Antibody swaps against a BIG2 domain, worked one at a time

The target is a BIG2 domain-containing protein from Actinomycetes.

Target sequence: MRSDTESASTITVTGPKDPIAKGDHVTLTATGDQIGGDNTAPFTIPVADPASHVWTSSDPKVASVDRSTGALTAHRPGTVTVSVTSGGVTGSAQVVVQ

Starting antibody Fv (H: heavy chain, L: light chain, residues counted sequentially along each): VH: EVQLVQSGAEVKKPGASVKVSCKASGYTFTVGLMYWVRQAPGQGLEWIGEIAPPDGFANFNEKFKSRATLTVDTSTSTAYLELSSLRSEDTAVYYCARDRRDIYWGQGTLVTVSS VL: DIQMTQSPSSLSASVGDRVTITCKASQNVFNLVAWFQQKPGKAPKGLIRSTTTLLSGVPSRFSGSGSGTDFTLTISSLQPEDFATYYCQQENDDPDTFGQGTKVEIK

This is the structural model for those sequences.
């Protein structure tokens, strides 16, 4: 078991595919992707501890996000980038509010 | 079913602060936005700000930003508006309102500021 | 701030009349306009959101239309319980802003 491998290189954030409306509540998710080590092919692992995530919104006036859980609330029309940092690696996705 | 029950009327002197509560029932408190509006006697409606209960993020009308605080307590399903440095022109009925699918209003809280 | 200007400021009408209230925004608010009714000493009551969507329990004689900057609330056949003040609200931009109100009085 390679439990101590620290070669994860990206985080993928999954959010709503369609625009959301004022007052909508959605929870974003994050998965880690790992490439390298003893394996010649890439593989995907879950991000180990959701509680260690730090979620941010590029414009909380448009859509705010709970820094621990990824729970997002839509406030105003606009487009934001929602990011999560875990273990020094950051992933992001866009959320559109209409 | 959906109810927003606000705290009672307040009489304050200029310079004091007031904290108005809004207890929600009949829906999932963390879904939707809670916003606050006031209405001075014989006047129209003025938006103060809004808060997202899950994360506590609040947006304010710039007019009130330096004096207003919005908070929520999800364990009691209660939202709070605190307005400091009160002036006589702050005399108004203060309403909470919930905006999701439907729009529900609290019964209002009269705040009177007089010397 | 986006200005919302209602017309008329007041009107007198009889039961059964068709009543039209307009609201003009100083800039584009798309369809993000709500309408509500307020009776003296009472909290506002929501009627319409998103320009055309009737809220729960609101009679079908109420309807909304418009887009962009020009919005209309229509009461197709005024009833005794409809004498009140009506407000429009835009929710597109911070801060939310309200029209000054239109008082509908019995003739």
């Amino acid at each position: 078991m390679r439990s101590d491998t620290e070669s994860a290189s990206t985080i993928t954030v999954t959010g709503p595919k369609d625009p959301i409306a004022k007052g909508d509540h959605v929870t974003l998710t994050a998965t880690g992707d790992q490439i390298g080590g003893d394996n010649t092919a890439p593989f995907t692992i879950p991000v180990a501890d959701p509680a260690s995530h730090v979620w941010t919104s590029s414009d909380p006036k448009v859509a705010s996000v709970d820094r621990s859980t990824g729970a997002l609330t839509a406030h105003r029309p606009g487009t934001v980038t929602v990011s999560v940092t875990s273990g020094g690696v950051t992933g992001s996705a866009q959320v559109v509010v209409q | 079913e959906v109810q927003l029950v606000q705290s009672g009327a307040e009489v304050k002197k200029p310079g004091a602060s007031v904290k108005v509560s809004c207890k929600a029932s009949g829906y999932t408190f963390t879904v939707g936005l809670m916003y606050w509006v006031r209405q001075a006697p014989g006047q129209g409606l003025e938006w103060i700000g809004e808060i997202a209960p899950p994360d506590g993020f609040a947006n304010f009308n710039e007019k009130f930003k330096s004096r207003a605080t919005l908070t929520v307590d999800t364990s009691t399903s209660t939202a709070y508006l605190e307005l400091s440095s009160l002036r006589s022109e702050d005399t108004a009925v203060y309403y909470c309102a919930r905006d999701r699918r439907d729009i529900y209003w609290g019964q209002g809280t009269l705040v009177t500021v007089s010397s | 701030d986006i200005q919302m200007t209602q017309s008329p400021s007041s009107l007198s009408a009889s039961v059964g009349d068709r009543v039209t209230i307009t609201c003009k925004a100083s800039q584009n608010v798309f369809n993000l306009v709500a309408w509500f009714q307020q009776k003296p000493g009472k909290a506002p009551k929501g009627l319409i959101r998103s320009t055309t969507t009737l809220l729960s329990g609101v009679p079908s004689r109420f309807s909304g239309s418009g887009s962009g900057t020009d919005f209309t609330l229509t009461i197709s056949s005024l009833q005794p319980e409809d004498f009140a003040t009506y407000y429009c609200q835009q929710e597109n931009d911070d801060p939310d802003t309200f029209g000054q109100g239109t008082k509908v009085e019995i003739k």

Every structure and every effect described here comes from a structure prediction model's view of the interface, and no experiment has confirmed any of it.

1. Suppose L:L32P were present in the starting design, which is the first running best. Would this binder become a poorer binder of the target? No, the prediction is about as good as before, so the starting design stays. L:Leu32 sits in CDR-L1, against the target's Pro77. The proline that replaces it still rests there, probably because a compact, nonpolar side chain is enough for this contact. H:Pro54 loses its contact with the target's His25, at no visible cost.

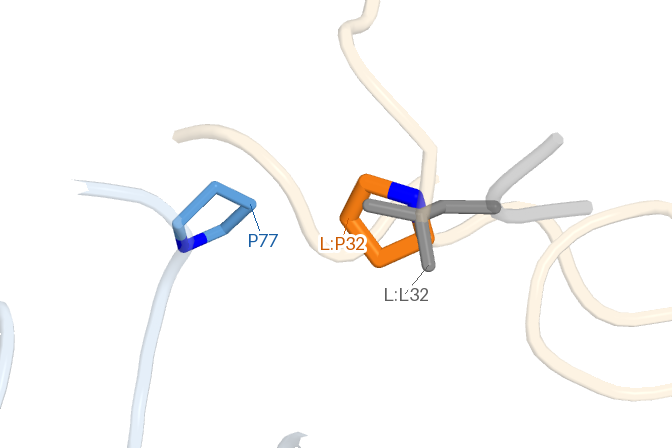
Close-up of L:L32P with the target's Pro77; the old side chain is gray, the new one orange and the target blue. Dashes in these pictures mark polar contacts in a single prediction; a bond that most other predictions lack is treated as absent in the text.

2. Should I expect H:A52Q to boost binding? No, expect a steep decline; the running best is unchanged. H:Ala52, in CDR-H2, is a tiny side chain lying against the target's Thr73. With glutamine there, the model no longer settles on a trustworthy placement, so there are no new contacts to read. The likely reason is size: glutamine is much bulkier than alanine.

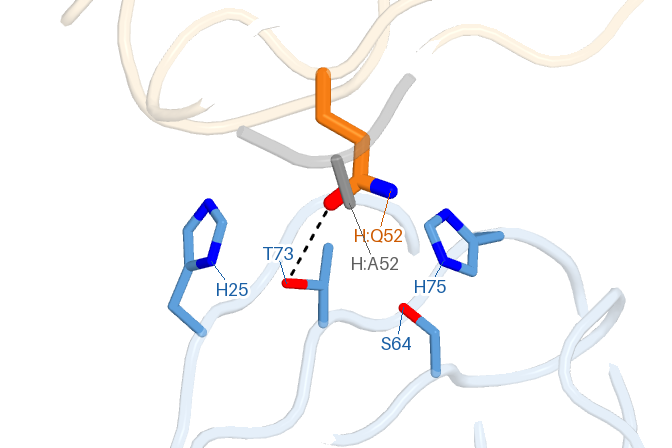
Close-up of H:A52Q with the target's His25, Ser64, Thr73 and His75.

3. The light chain's third loop holds an acid facing two basic target residues, so what's the verdict on L:D96N? Unfavourable, with weaker binding predicted, and the swap is not kept. L:Asp96 forms salt bridges with the target's Lys22 and Arg76. Asparagine is nearly the same size but has no charge, so it cannot form either one, which probably explains the loss. The model also gives no dependable pose for this variant.

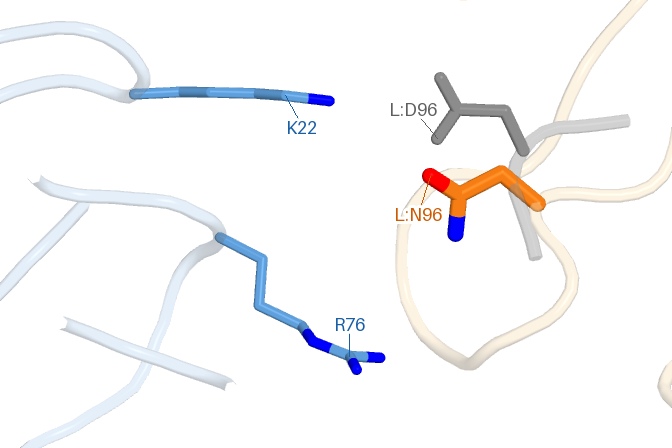
Close-up of L:D96N with the target's Lys22 and Arg76.

4. Would you be able to tell me whether H:P54S damages the interface between this binder and the target? No, it likely benefits binding, and by a large margin, so this swap becomes part of the running best. H:Pro54 sits in CDR-H2 against the target's His25. The serine makes only glancing contact with His25, Asp66, Ala71 and Thr73. Contacts that light don't account for so large a gain. A small polar side chain may simply suit this partly polar patch better than a proline ring.

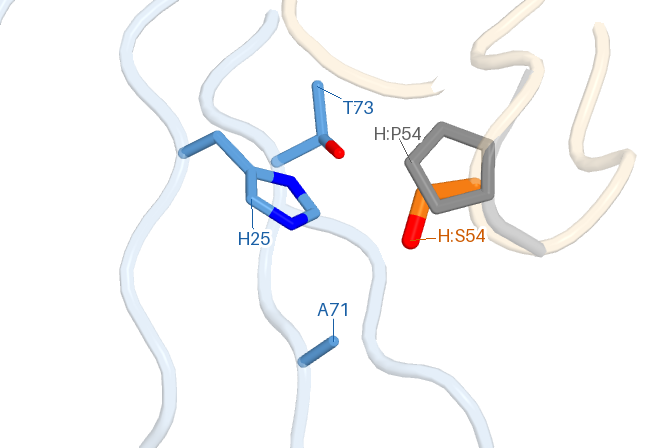
Close-up of H:P54S with the target's His25, Ala71 and Thr73.

5. With H:Ser54 now in place, is H:L33M an upgrade? No, a severe downgrade by prediction, and the running best stands. H:Leu33, in CDR-H1, touches four target residues at once: Lys22, Gly23, Thr73 and His75. Methionine is also nonpolar, yet the model loses confidence in the whole arrangement. With no reliable contacts to compare, the cause stays open, though methionine's longer, unbranched shape may fill this spot less well.

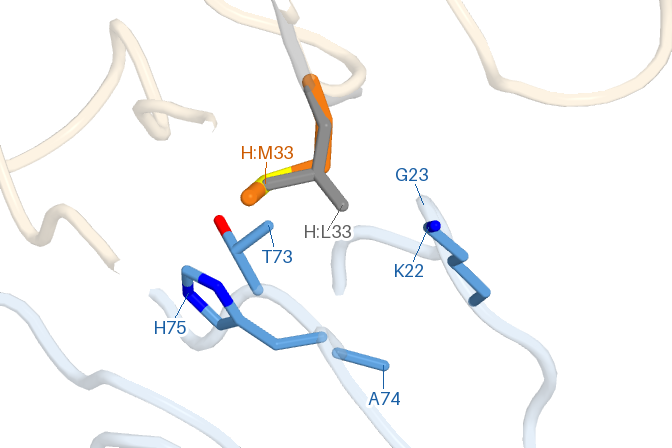
Close-up of H:L33M, laid onto the earlier design's pose, with the target's Lys22, Gly23, Thr73, Ala74 and His75.

6. Suppose H:A52S were present. Would this binder become a poorer binder of the target? No, it is predicted to be about as good as before, and the running best keeps its alanine. This is the CDR-H2 position from round 2. Serine still lies against the target's Thr73 and adds a hydrogen bond to it, while the unfavourable closeness of H:Lys65 to the target's Lys61 disappears. Neither change brings a predicted gain. Set beside glutamine, the result suggests that this position accepts small side chains.

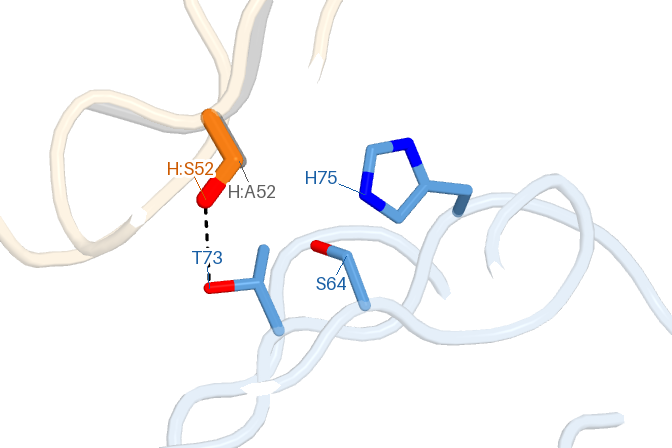
Close-up of H:A52S with the target's Ser64, Thr73 and His75.

7. Should I expect H:D99S to boost binding? No, expect no real change, and the aspartate stays in the running best. H:Asp99, in CDR-H3, lies against the target's Lys22 and forms a salt bridge with it. Serine gives up both and merely grazes Gly23. One would expect a lost salt bridge to hurt. A plausible reason it doesn't is that Lys22 still has other acidic partners, H:Glu50 and L:Asp96.

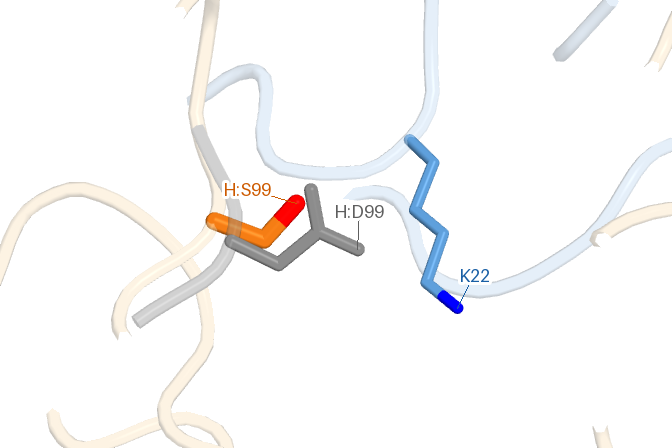
Close-up of H:D99S with the target's Lys22.

8. H:Asp55 reaches the target from CDR-H2, so what's the verdict on H:D55N? Strongly unfavourable, with much weaker binding predicted, and the running best is unchanged. The aspartate rests on the target's Ser64, Val65 and Asp66, hydrogen-bonds to Ser64, and its side chain also bonds to the backbone of Val65. Asparagine keeps the packing and the Ser64 bond, and bonds to the backbone of Ser64 instead of Val65. H:Ser54 even gains a hydrogen bond to Thr73. The contacts look nearly intact, so they explain little; the lost negative charge is the likeliest suspect.

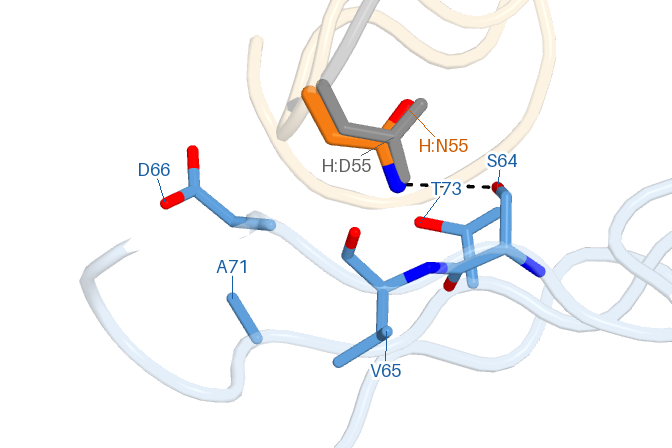
Close-up of H:D55N with the target's Ser64, Val65, Asp66, Ala71 and Thr73.

9. Would you be able to tell me whether H:R100S damages the interface between this binder and the target? Yes, binding likely suffers, and the arginine stays. H:Arg100, in CDR-H3, only brushes the target's Gly23, and serine only brushes Lys22 and Gly23. Elsewhere, H:Ser54 gains a hydrogen bond to Thr73, while H:Asp55 loses its bond to the backbone of Val65. That loss may contribute, but the direct contacts at position 100 don't explain the result.

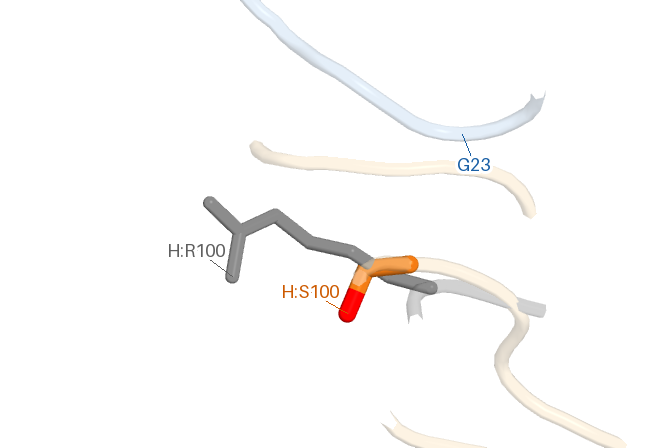
Close-up of H:R100S with the target's Gly23.

10. Is H:D55S an upgrade? No, a large downgrade by prediction, so H:Asp55 remains. Serine keeps a hydrogen bond to the target's Ser64 but loses the packing on Ser64, Val65 and Asp66 and the bond to the backbone of Val65. Two salt bridges also vanish elsewhere: H:Glu50 with Lys22, and H:Arg101 with Asp24. Serine is both smaller than aspartate and uncharged. Since the similarly sized asparagine also did badly, size alone is unlikely to be the whole story.

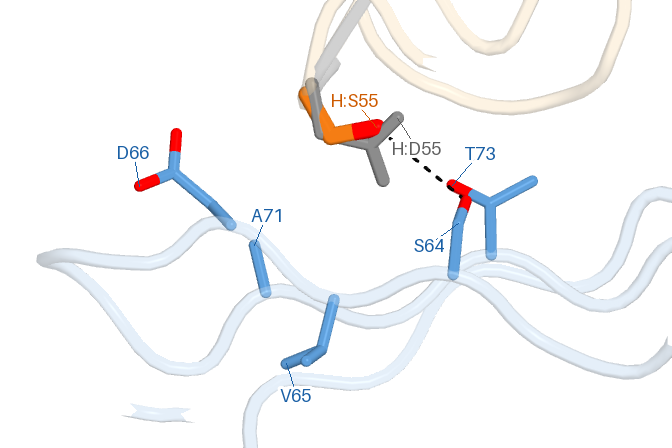
Close-up of H:D55S with the target's Ser64, Val65, Asp66, Ala71 and Thr73.

11. Suppose H:D99L were present. Would this binder become a poorer binder of the target? No, a better one is predicted, and H:Leu99 joins H:Ser54 in the running best. The CDR-H3 aspartate gives up its salt bridge with the target's Lys22, but leucine still lies against that residue, perhaps along the nonpolar part of its long side chain. H:Tyr35 now packs on Lys22 and hydrogen-bonds to it, and H:Ser54 bonds to Thr73. In exchange, H:Glu50 and L:Asp96 lose their salt bridges with Arg76.

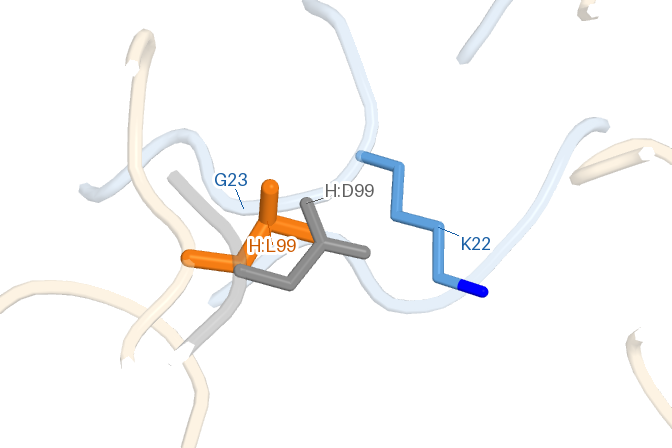
Close-up of H:D99L with the target's Lys22 and Gly23.

12. Should I expect H:R100T to boost binding? No, expect no real change, so the arginine is kept. In this running best, H:Arg100 skims the target's Lys22, Gly23, Asp24 and His25; threonine skims only the first two. Contacts this slight plausibly matter little. Serine did worse here in round 9, but H:Asp99 was its neighbour then, so the two results can't be compared directly.

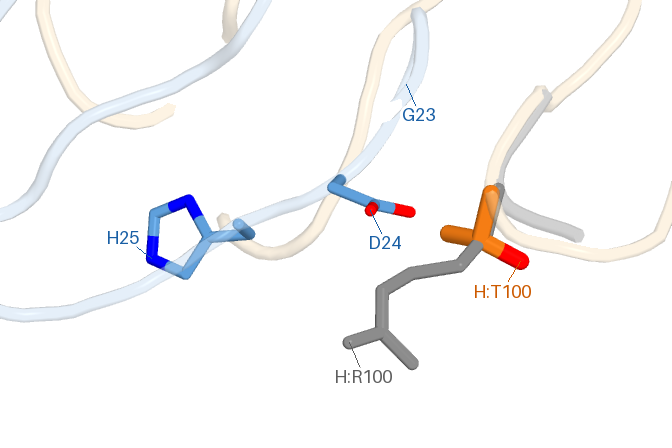
Close-up of H:R100T with the target's Gly23, Asp24 and His25.

13. Near the end of CDR-H2 an aromatic ring covers part of a target loop, so what's the verdict on H:F57W? Neutral. Binding is predicted to be essentially unchanged, and the phenylalanine stays. H:Phe57 rests on the target's Pro60, Lys61 and Ser64. Tryptophan keeps Pro60 and Ser64, trades Lys61 for His75, and adds a side-chain hydrogen bond to the backbone of Pro60. Both are large aromatics, and the gains and losses seem to cancel.

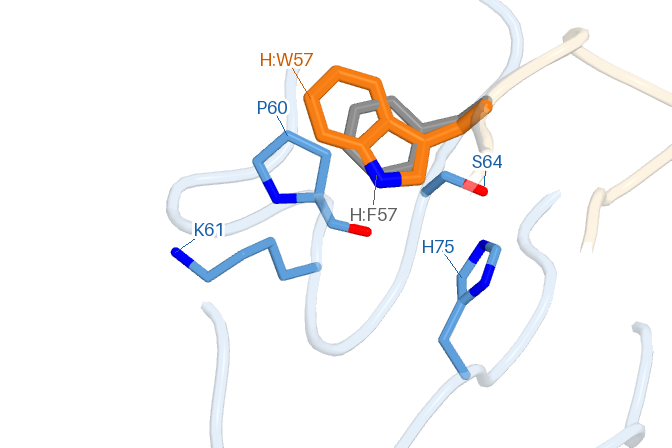
Close-up of H:F57W with the target's Pro60, Lys61, Ser64 and His75.

14. Would you be able to tell me whether H:T30I damages the interface between this binder and the target? No, binding likely holds, though without improving, and the running best is unchanged. H:Thr30, in CDR-H1, just reaches the target's His25, and so does isoleucine. A residue at the edge of the contact probably has little influence. H:Ser54 loses its hydrogen bond to Thr73 here, which suggests that this bond is not decisive.

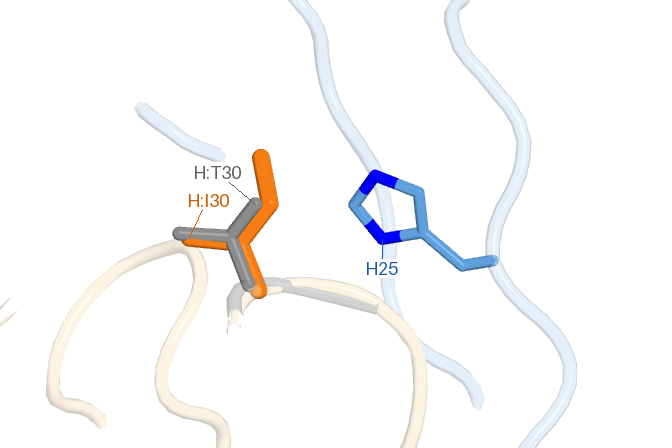
Close-up of H:T30I with the target's His25.

15. Is H:L33E an upgrade? No, a severe downgrade by prediction, and H:Leu33 stays. This is the CDR-H1 position from round 5, where leucine touches the target's Lys22, Gly23, Thr73 and His75. Glutamate might seem attractive beside a lysine, but the model finds no convincing placement. A charged side chain probably cannot replace leucine's nonpolar packing.

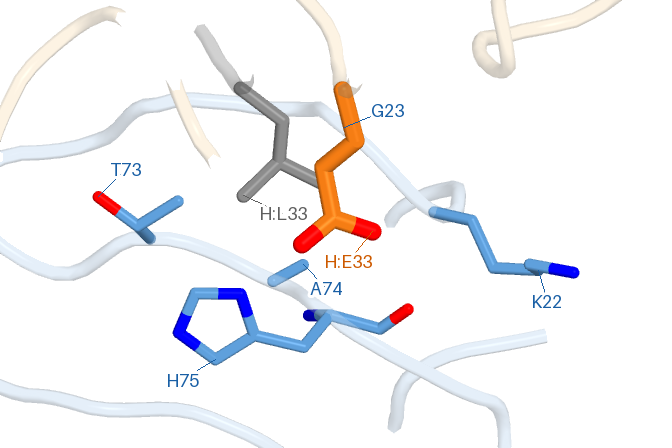
Close-up of H:L33E with the target's Lys22, Gly23, Thr73, Ala74 and His75.

16. Suppose L:D94F were present. Would this binder become a poorer binder of the target? No, a better one is predicted, and the swap is carried forward. L:Asp94, in CDR-L3, forms a salt bridge with the target's Arg76. Phenylalanine instead lies against His75 and Arg76, where a broad aromatic surface plausibly suits both. Its neighbour L:Asp93 takes up a salt bridge with Arg76, so that charge is still answered. H:Asn59 loses a hydrogen bond to the backbone of Lys61.

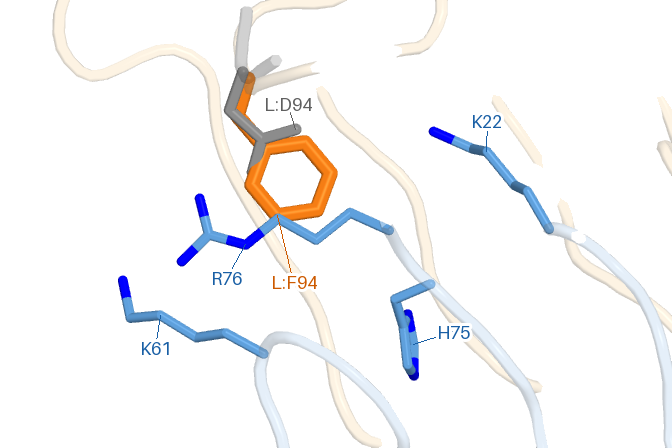
Close-up of L:D94F with the target's Lys22, Lys61, His75 and Arg76.

The overall best is this last design, H:P54S + H:D99L + L:D94F, predicted to bind far better than the starting antibody.

Final design: VH: EVQLVQSGAEVKKPGASVKVSCKASGYTFTVGLMYWVRQAPGQGLEWIGEIAPSDGFANFNEKFKSRATLTVDTSTSTAYLELSSLRSEDTAVYYCARLRRDIYWGQGTLVTVSS VL: DIQMTQSPSSLSASVGDRVTITCKASQNVFNLVAWFQQKPGKAPKGLIRSTTTLLSGVPSRFSGSGSGTDFTLTISSLQPEDFATYYCQQENDFPDTFGQGTKVEIK

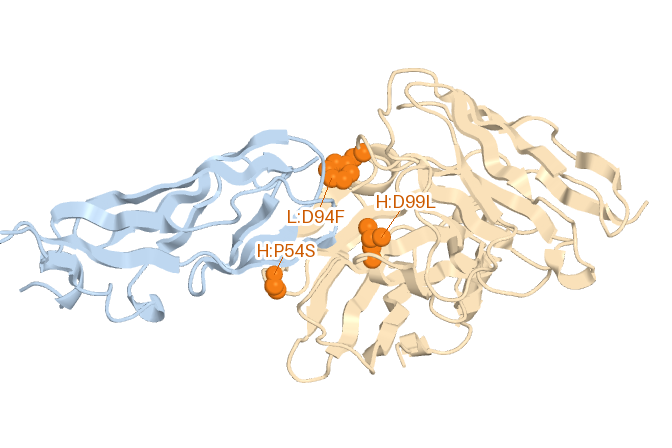
The whole final complex, target pale blue and binder pale orange, with the side chains that differ from the start as orange spheres.

What does this target want from a binder? The predictions favor acids placed with care around its basic residues. L:Asp96 should keep its charge for Lys22, and an acid near Arg76, such as L:Asp93, looks useful. H:Glu50 also pairs with Lys22, though no swap tests it directly. Not every acid is needed: at H:99 serine matches aspartate and leucine surpasses it, so a nonpolar side chain against Lys22 is favored there.

H:33 calls for leucine, since both methionine and glutamate fail badly. H:55 calls for aspartate at Ser64 and Val65; neither asparagine nor serine replaces it. H:52 needs something small beside Thr73, alanine or serine but not glutamine. At H:54 serine is strongly favored over proline, for reasons the contacts leave unclear.

Aromatics suit H:57, where phenylalanine and tryptophan do equally well, and L:94, beside His75 and Arg76. L:32 and H:30 tolerate the one change tried at each. H:100 is less certain, because its two swaps were judged beside different neighbours.

The things to avoid are bulk at H:52, any loss of charge at H:55 or L:96, and replacing H:Leu33. It is also unwise to judge a swap by counting hydrogen bonds: the one from H:Ser54 to Thr73 appears in poor variants as well as good ones.